# Recognizing a phenylalanine loop on the GBP2 RRM domain

A phenylalanine, flanked by glycine and serine, sits in a loop of an RNA recognition motif (RRM) from GBP2, a shuttling mRNA-binding protein of Saccharomyces cerevisiae. This domain was the target for a 79-residue helical minibinder.

Target sequence: FEVFIINLPYSMNWQSLKDMFKECGHVLRADVELDFNGFSRGFGSVIYPTEDEMIRAIDTFNGMEVEGRVLEVREGRF

Starting binder: MSRRERERLFREFRQFLRENPEVFAGEFTYEELARRVMAMSGEKRLQWQRYRRAFQEEAREQGEQANGYEMVQYFKAQQ

Modelled complex:
């Protein structure tokens, strides 16, 4: 069950993203989308094993302000 | 790419850091490095992207992801 995150602080890496989203469940995978030069595009994804954990993450983090940026957190596609 | 090719690219990258002090010398923020890399000549950006790919493959073999800032800090910390 994939969660998609938009408007991440550019300096946030995959480990920080994973650590943040562990609050809501077991994080199977966390990724930050990088451009061709290896720098963040401000998008990320987190994968949970259950739908309940995914929903909890969306409810917890959508609209949260992190380093002056308001995150958009929503259901990803399968 | 082969492990042998990645190791060659890492040796080349160490020299690339030394040869481009206007980009890599001293301290800089993540955003500052991103800006400096984008401002390099197209030829140098292509070289950078090859090193990036090699480092990312190395990181993913260990279940990790590494950005361009982390790559530079990794090699600077080794000497």
């Amino acid at each position: 069950f994939e969660v998609f995150i938009i408007n991440l602080p550019y300096s946030m890496n995959w480990q920080s993203l994973k650590d943040m989203f562990k609050e809501c469940g077991h994080v199977l995978r966390a990724d930050v989308e990088l451009d061709f030069n290896g720098f963040s595009r401000g998008f990320g994804s987190v994968i949970y094993p259950t739908e309940d954990e995914m929903i909890r993450a969306i409810d917890t983090f959508n609209g949260m302000e992190v380093e002056g940026r308001v995150l958009e957190v929503r259901e990803g596609r399968f | 790419m082969s492990r042998r090719e990645r190791e060659r690219l890492f040796r080349e990258f160490r020299q690339f850091l030394r040869e481009n002090p206007e980009v890599f010398a001293g301290e800089f923020t993540y955003e500052e490095l991103a800006r400096r890399v984008m401002a390099m000549s197209g030829e140098k950006r292509l070289q950078w992207q090859r090193y990036r790919r090699a480092f990312q493959e190395e990181a993913r073999e260990q279940g990790e992801q590494a950005n361009g800032y982390e790559m530079v800090q990794y090699f600077k910390a080794q000497q």

Every effect reported here rests on a computed assessment of a predicted structure, and nothing was measured.

In the starting model, binder helix 2 gathered around that phenylalanine, target F39. Helix 3 lay along target F36, N37 and G38, the following loop reached target W14 and L34, and helix 4 met target G38 and N13. Each step mutated the parent, meaning the best design up to that point. Residues belong to the binder unless identified as the target's.

## Step 1: R to F at position 52, G to S at position 68

R52, in helix 3, lay against target N37 and G38, while G68, in helix 4, shared a backbone hydrogen bond with target G38. The prediction suggested that these mutations might render the binder more potent at binding the target, and the variant became the parent.

F52 added a contact with target L34. S68 kept the backbone bond, gained another hydrogen bond to the backbone of target N37, and nestled against target G38 and F39, although W48 lost touch with the latter. The extra bond, the added hydrophobic contact, or both could have helped.

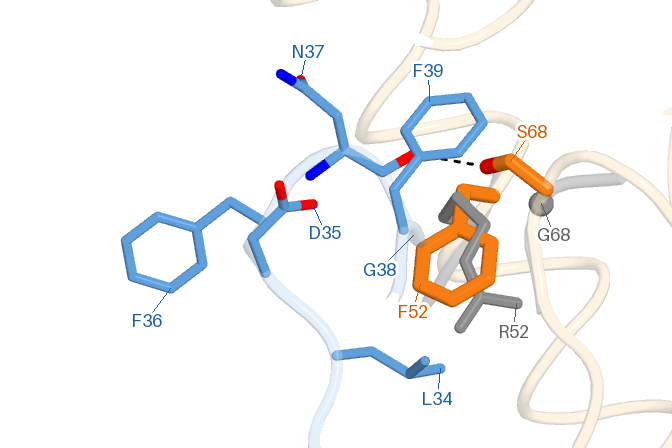
R to F at position 52 and G to S at position 68 beside target L34 through F39, with old side chains gray, new ones orange and target residues blue. Here and below, any dashes link polar atoms that lie close in one sampled model; only those that persist from model to model count as bonds in the text.

## Step 2: L to M at position 17, S to P at position 41

Neither L17, in helix 1, nor the loop residue S41 touched the target consistently. With M17 and P41, predicted binding persisted about unchanged, and the parent was kept. The new residues also stayed out of the interface, which probably explained the neutral result.

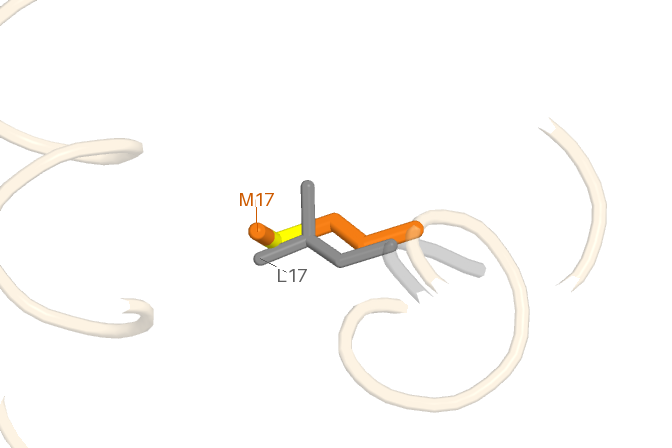
L to M at position 17, with no target residue near enough to draw.

## Step 3: L to M at position 33, Y to R at position 69

L33, in helix 2, rested on target F39, which Y69 of helix 4 only grazed. The modelled complex bearing M33 and R69 was likely far looser than the parent's, and the variant was dropped.

M33 still met target F39, and R69 brushed target S11 and F39. Y30 shifted a contact from target S11 to S40. These modest differences did not explain so large a loss.

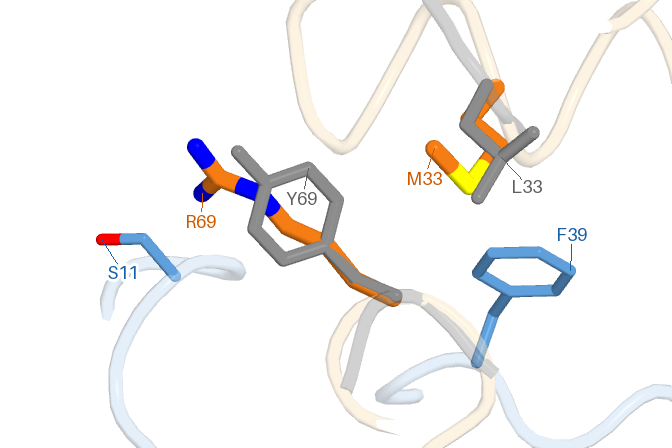
L to M at position 33 and Y to R at position 69 near target S11 and F39.

## Step 4: N to S at position 67, S to M at position 68

The loop residue N67 leaned on target L34. S68 bonded to the backbone of target N37 and G38 and touched target F39. With S67 and M68, predicted binding suffered greatly, and the parent stood.

S67 only skimmed target L34 and G38, while M68 kept the bond to target G38 but lost that to target N37. Methionine lacks a hydroxyl and may have been too bulky so close to the loop.

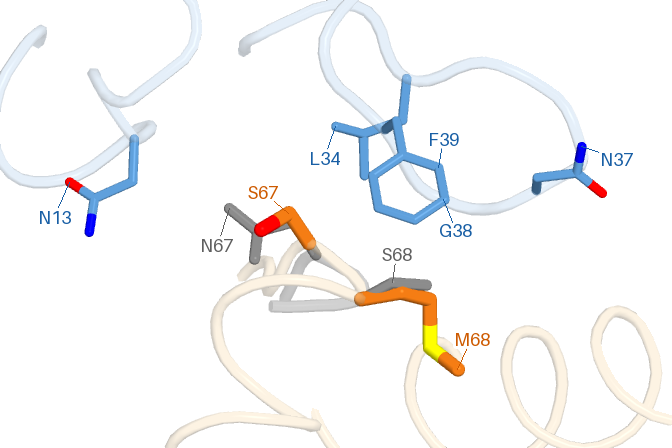
N to S at position 67 and S to M at position 68 near target L34, N37, G38 and F39.

## Step 5: Y to R at position 30, L to Q at position 33

Y30, in helix 2, lay among target Y10, S11 and F39 and hydrogen-bonded to the backbone of target S40. L33 also met target F39. The mutations were predicted to render the binder far less potent at binding, and were discarded.

R30 lost both the target F39 contact and the hydrogen bond. Q33 still reached the ring, but with a polar amide. Removing hydrophobic cover from the phenylalanine was a plausible cause.

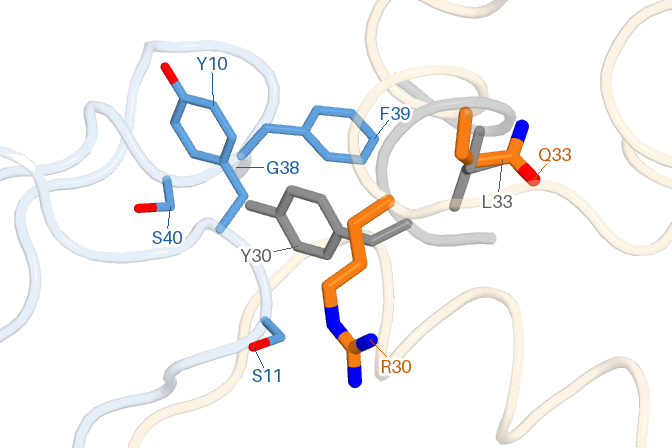
Y to R at position 30 and L to Q at position 33 near target Y10, S11, F39 and S40.

## Step 6: N to S at position 67, S to A at position 68

In the parent, N67 touched target L34 and S68 held the backbone of target N37 and G38. For S67 with A68, computed binding deteriorated, so the parent remained.

S67 again made only glancing contacts, and A68 lacked the bond to target N37. Because step 4 also carried S67, the milder loss here showed that the model preferred alanine to methionine at position 68, presumably for its size.

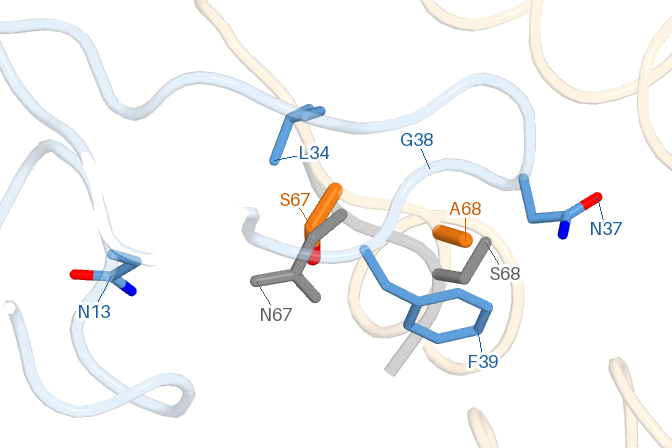
N to S at position 67 and S to A at position 68 near target L34, N37, G38 and F39.

## Step 7: L to K at position 33, E to R at position 70

L33 sat against target F39, and E70, in helix 4, hydrogen-bonded to target N13. The complex bearing K33 and R70 was predicted to be much looser, and neither mutation was kept.

The variant could not be placed reliably on the target. Lysine may have put an unwelcome charge in a hydrophobic patch, and arginine could not accept a hydrogen bond as glutamate can.

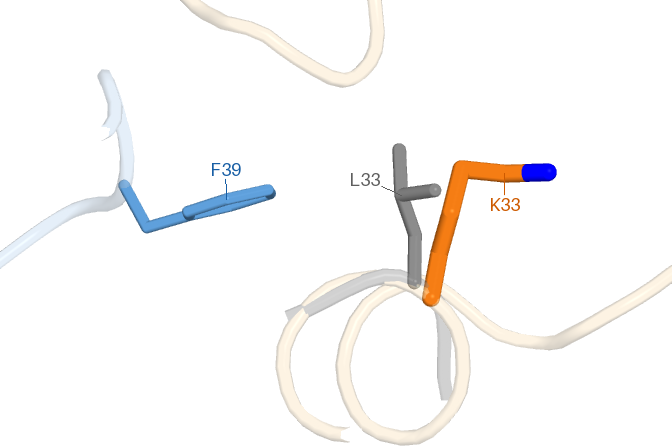
L to K at position 33, overlaid on the parent's pose beside target F39.

## Step 8: L to H at position 33, Q to G at position 49

L33 contacted target F39. Q49, in helix 3, lay against target F36 and N37 and hydrogen-bonded to the latter. With H33 and G49, modelled binding suffered severely, and the parent was retained.

No dependable bound arrangement emerged. Histidine is more polar than leucine, while glycine removes the bonding side chain and tends to weaken helices, so either could have contributed.

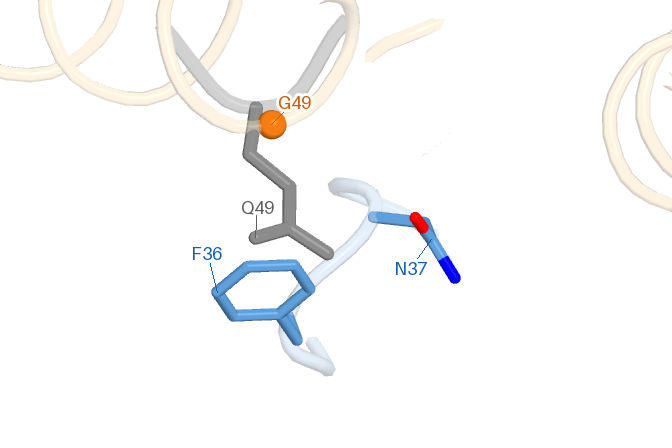
Q to G at position 49 beside target F36 and N37.

## Step 9: Q to R at position 47, W to Y at position 48

In helix 3, Q47 had no lasting target contact, while W48 touched target N37 and bonded to its backbone. The mutations were predicted to render the binder more potent at binding, and both were carried forward.

R47 stayed clear of the target. Y48 still touched target N37 but without the hydrogen bond, and F52 lost its contact with that residue. The contacts offered no explanation for the gain.

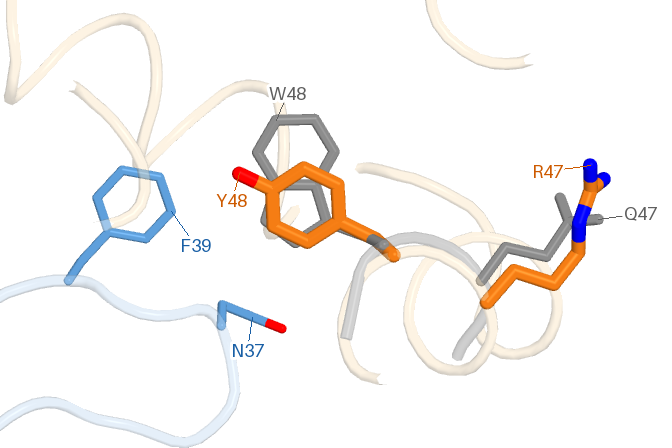
Q to R at position 47 and W to Y at position 48, with target N37 and F39.

## Step 10: R to P at position 45, S to N at position 68

R45, in helix 3, just reached target N37, whereas S68 fitted closely against target N37, G38 and F39. For P45 with N68, predicted binding deteriorated sharply, and the parent stayed.

The model gave no trustworthy placement. Proline may have distorted helix 3, or asparagine may have crowded the space that serine occupied.

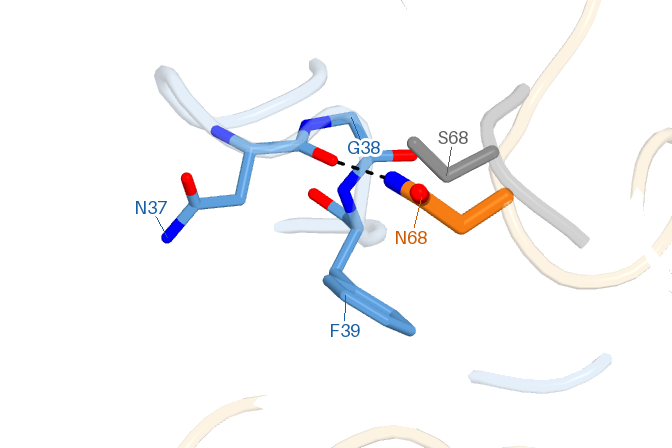
S to N at position 68 beside target N37, G38 and F39.

## Step 11: M to L at position 40, S to P at position 41

M40 and S41, in the loop between helices 2 and 3, had no regular partner on the target. The modelled complex bearing L40 and P41 was likely no different in strength, and the parent was kept.

Neither new residue engaged the target, although R45 settled against target N37. As in step 2, this loop appeared tolerant of proline.

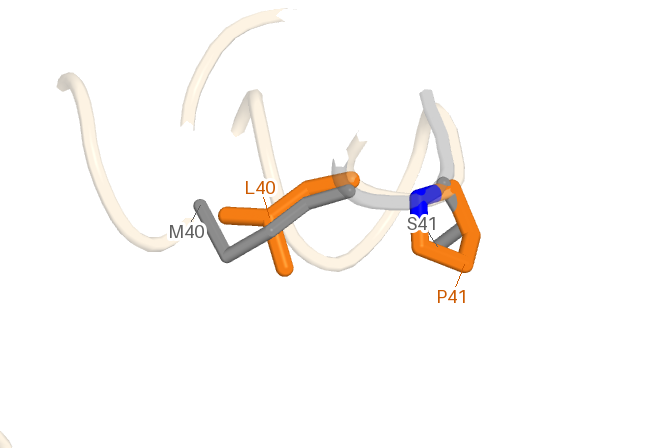
M to L at position 40 and S to P at position 41, with no target residue close enough to show.

## Step 12: Y to L at position 30, S to D at position 68

Y30 and S68 both touched target F39 and hydrogen-bonded to the neighbouring target backbone. With L30 and D68, predicted binding suffered heavily, and the variant was set aside.

Its bound position was uncertain. Leucine could not supply tyrosine's hydroxyl, and aspartate may have pressed a negative charge against the target's backbone carbonyls.

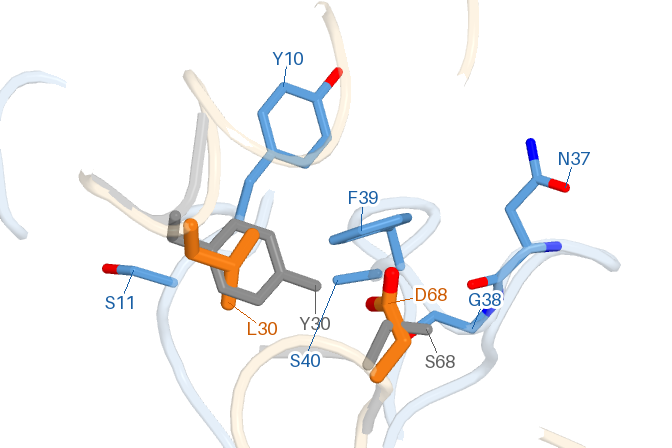
Y to L at position 30 and S to D at position 68, overlaid on the parent's pose near target Y10, S11 and N37 through S40.

## Step 13: F to R at position 52, S to A at position 68

F52 lay against target L34 and G38, and S68 bonded to the backbone of target N37 and G38. The calculation suggested that R52 and A68 might render the binder less potent at binding, so the parent stood.

R52 touched target N37 and G38 but not L34, and A68 lost the bond to target N37, although Y48 gained one. Q49 also parted from target F36, and E64 from target W14. Undoing much of step 1 was the likely cause.

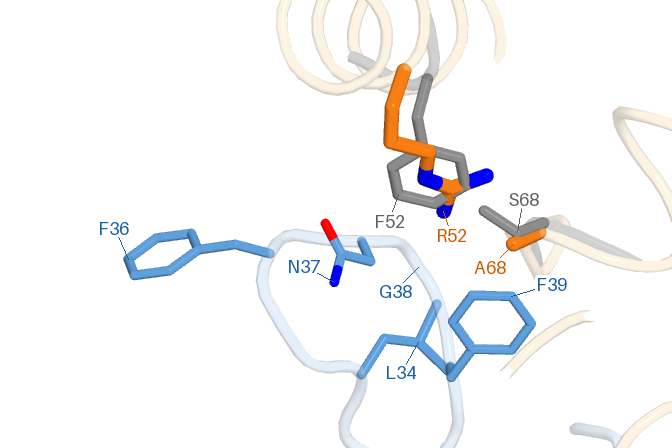
F to R at position 52 and S to A at position 68 near target L34 and F36 through F39.

## Step 14: E to R at position 31, E to M at position 70

E31, in helix 2, grazed target Y10, and E70 hydrogen-bonded to target N13. For R31 with M70, computed binding deteriorated greatly, and both were dropped.

Neither new residue held a target contact, and E64 slipped off target W14. The missing hydrogen bond may have mattered, as may the large shift toward positive charge.

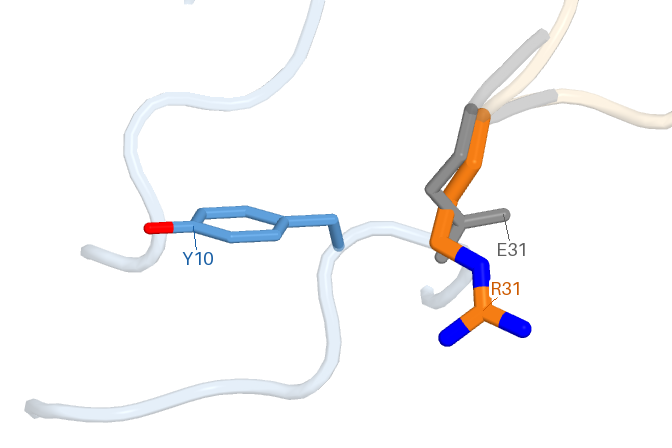
E to R at position 31 near target Y10.

## Step 15: N to S at position 67, Y to D at position 69

N67 rested on target L34, and Y69 lightly touched target F39. The complex bearing S67 and D69 was expected to be far looser, and the parent was retained.

S67 skimmed target L34 and G38, and D69 remained at the edge of target F39. Contacts explained little. Together with step 3, the result hinted that Y69 might support the binder's own fold in a way charged residues could not.

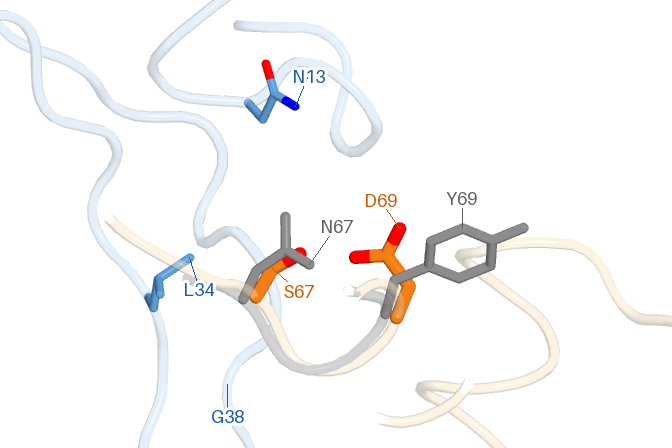
N to S at position 67 and Y to D at position 69, with target N13, L34 and G38.

## Step 16: Q to F at position 56, M to F at position 71

Q56, in helix 3, scarcely reached target L34, and M71, in helix 4, had no consistent target contact. With the two phenylalanines, predicted binding improved, and the variant became the parent.

F56 lay against target L34, while F71 stayed outside the interface. Y30 gained a hydrogen bond to the backbone of target Y10, and Q65 added contact with target V32. Covering the target leucine with a hydrophobic ring plausibly helped, though F71 could have contributed through the fold.

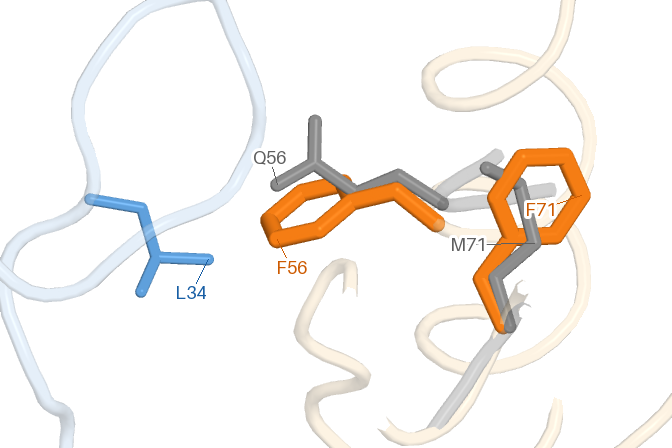
Q to F at position 56 and M to F at position 71, with target L34.

## Step 17: Y to T at position 48, Q to S at position 49

Y48 now only brushed target N37, while Q49 hydrogen-bonded to it and touched target F36. The mutations were predicted to render the binder much less potent at binding, and were not kept.

The model could not settle on a placement. The shorter side chains may have failed to reach the target loop, and both favour helices less than glutamine does.

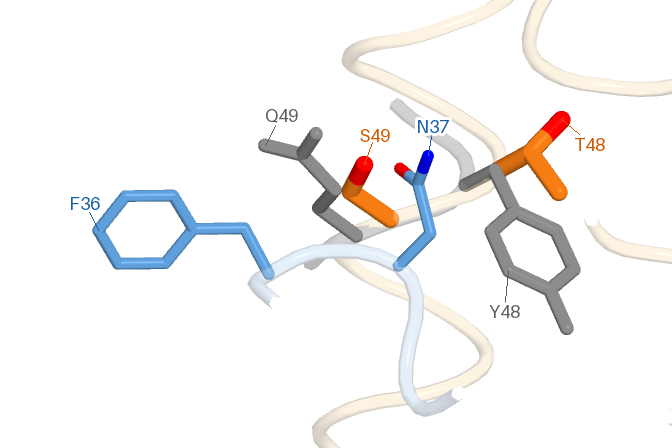
Y to T at position 48 and Q to S at position 49, overlaid on the parent's pose beside target F36 and N37.

## Step 18: R to N at position 45, E to Q at position 70

In this parent R45 leaned on target N37, and E70 bonded to target N13. For N45 with Q70, predicted binding deteriorated steeply, leaving the parent in place.

The complex was too uncertain to assign contacts. Glutamine can still form hydrogen bonds, so the loss may have reflected the missing charge at position 70 or the shorter reach at position 45.

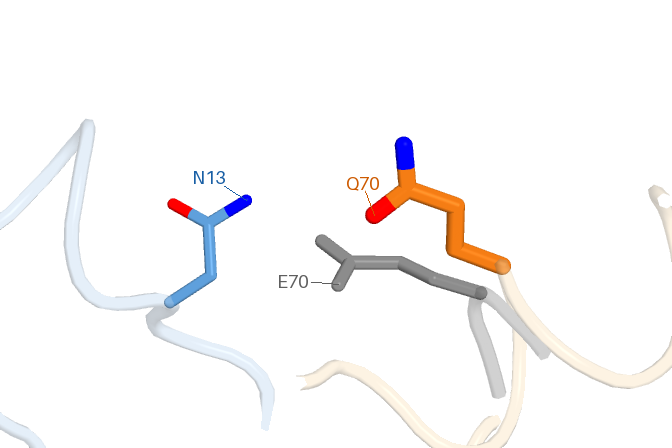
E to Q at position 70, overlaid on the parent's pose beside target N13.

## The resulting design

The best design came from step 16, and its predicted binding was far better than that of the start, with a confidently modelled interface. It carried F52 and S68 from step 1, R47 and Y48 from step 9, and F56 and F71 from step 16.

Final binder: MSRRERERLFREFRQFLRENPEVFAGEFTYEELARRVMAMSGEKRLRYQRYFRAFFEEAREQGEQANSYEFVQYFKAQQ

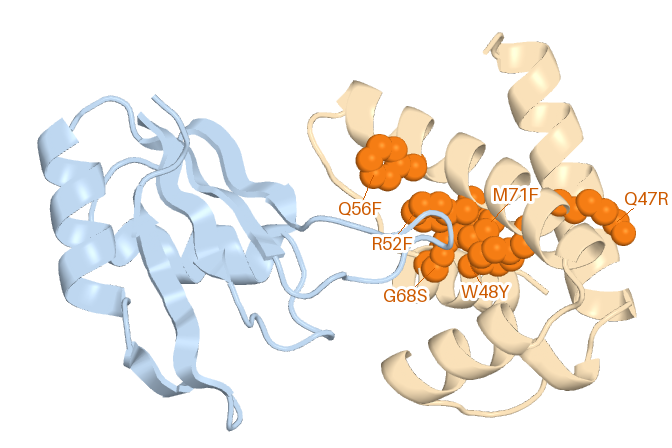
The whole final complex, with the target pale blue, the binder pale orange and side chains that differ from the start as orange spheres.

## What the target asked of a binder

Because mutations came in pairs, most preferences for single positions remained inferences. The predictions favoured a hydrophobic cradle for target F39, built from Y30, L33, A34 and V37, with the tyrosine also bonding to the target backbone. They favoured a small hydrogen-bonding residue at position 68, where serine fitted against target N37 and G38, and aromatic rings at positions 52 and 56, over target G38 and L34. Around this core, the best design kept Q49 bonded to target N37, an acidic E70 bonded to target N13, N67 against target L34, and tyrosine at position 69. E64 and Q65 met target W14 but were never varied.

Positions 17, 40 and 41 tolerated the mutations tried, without benefit. The predictions disfavoured variants that replaced Y30 or L33, shortened Q49 or N67, put a charge at position 69, removed the acid at position 70, or placed anything larger than serine at position 68.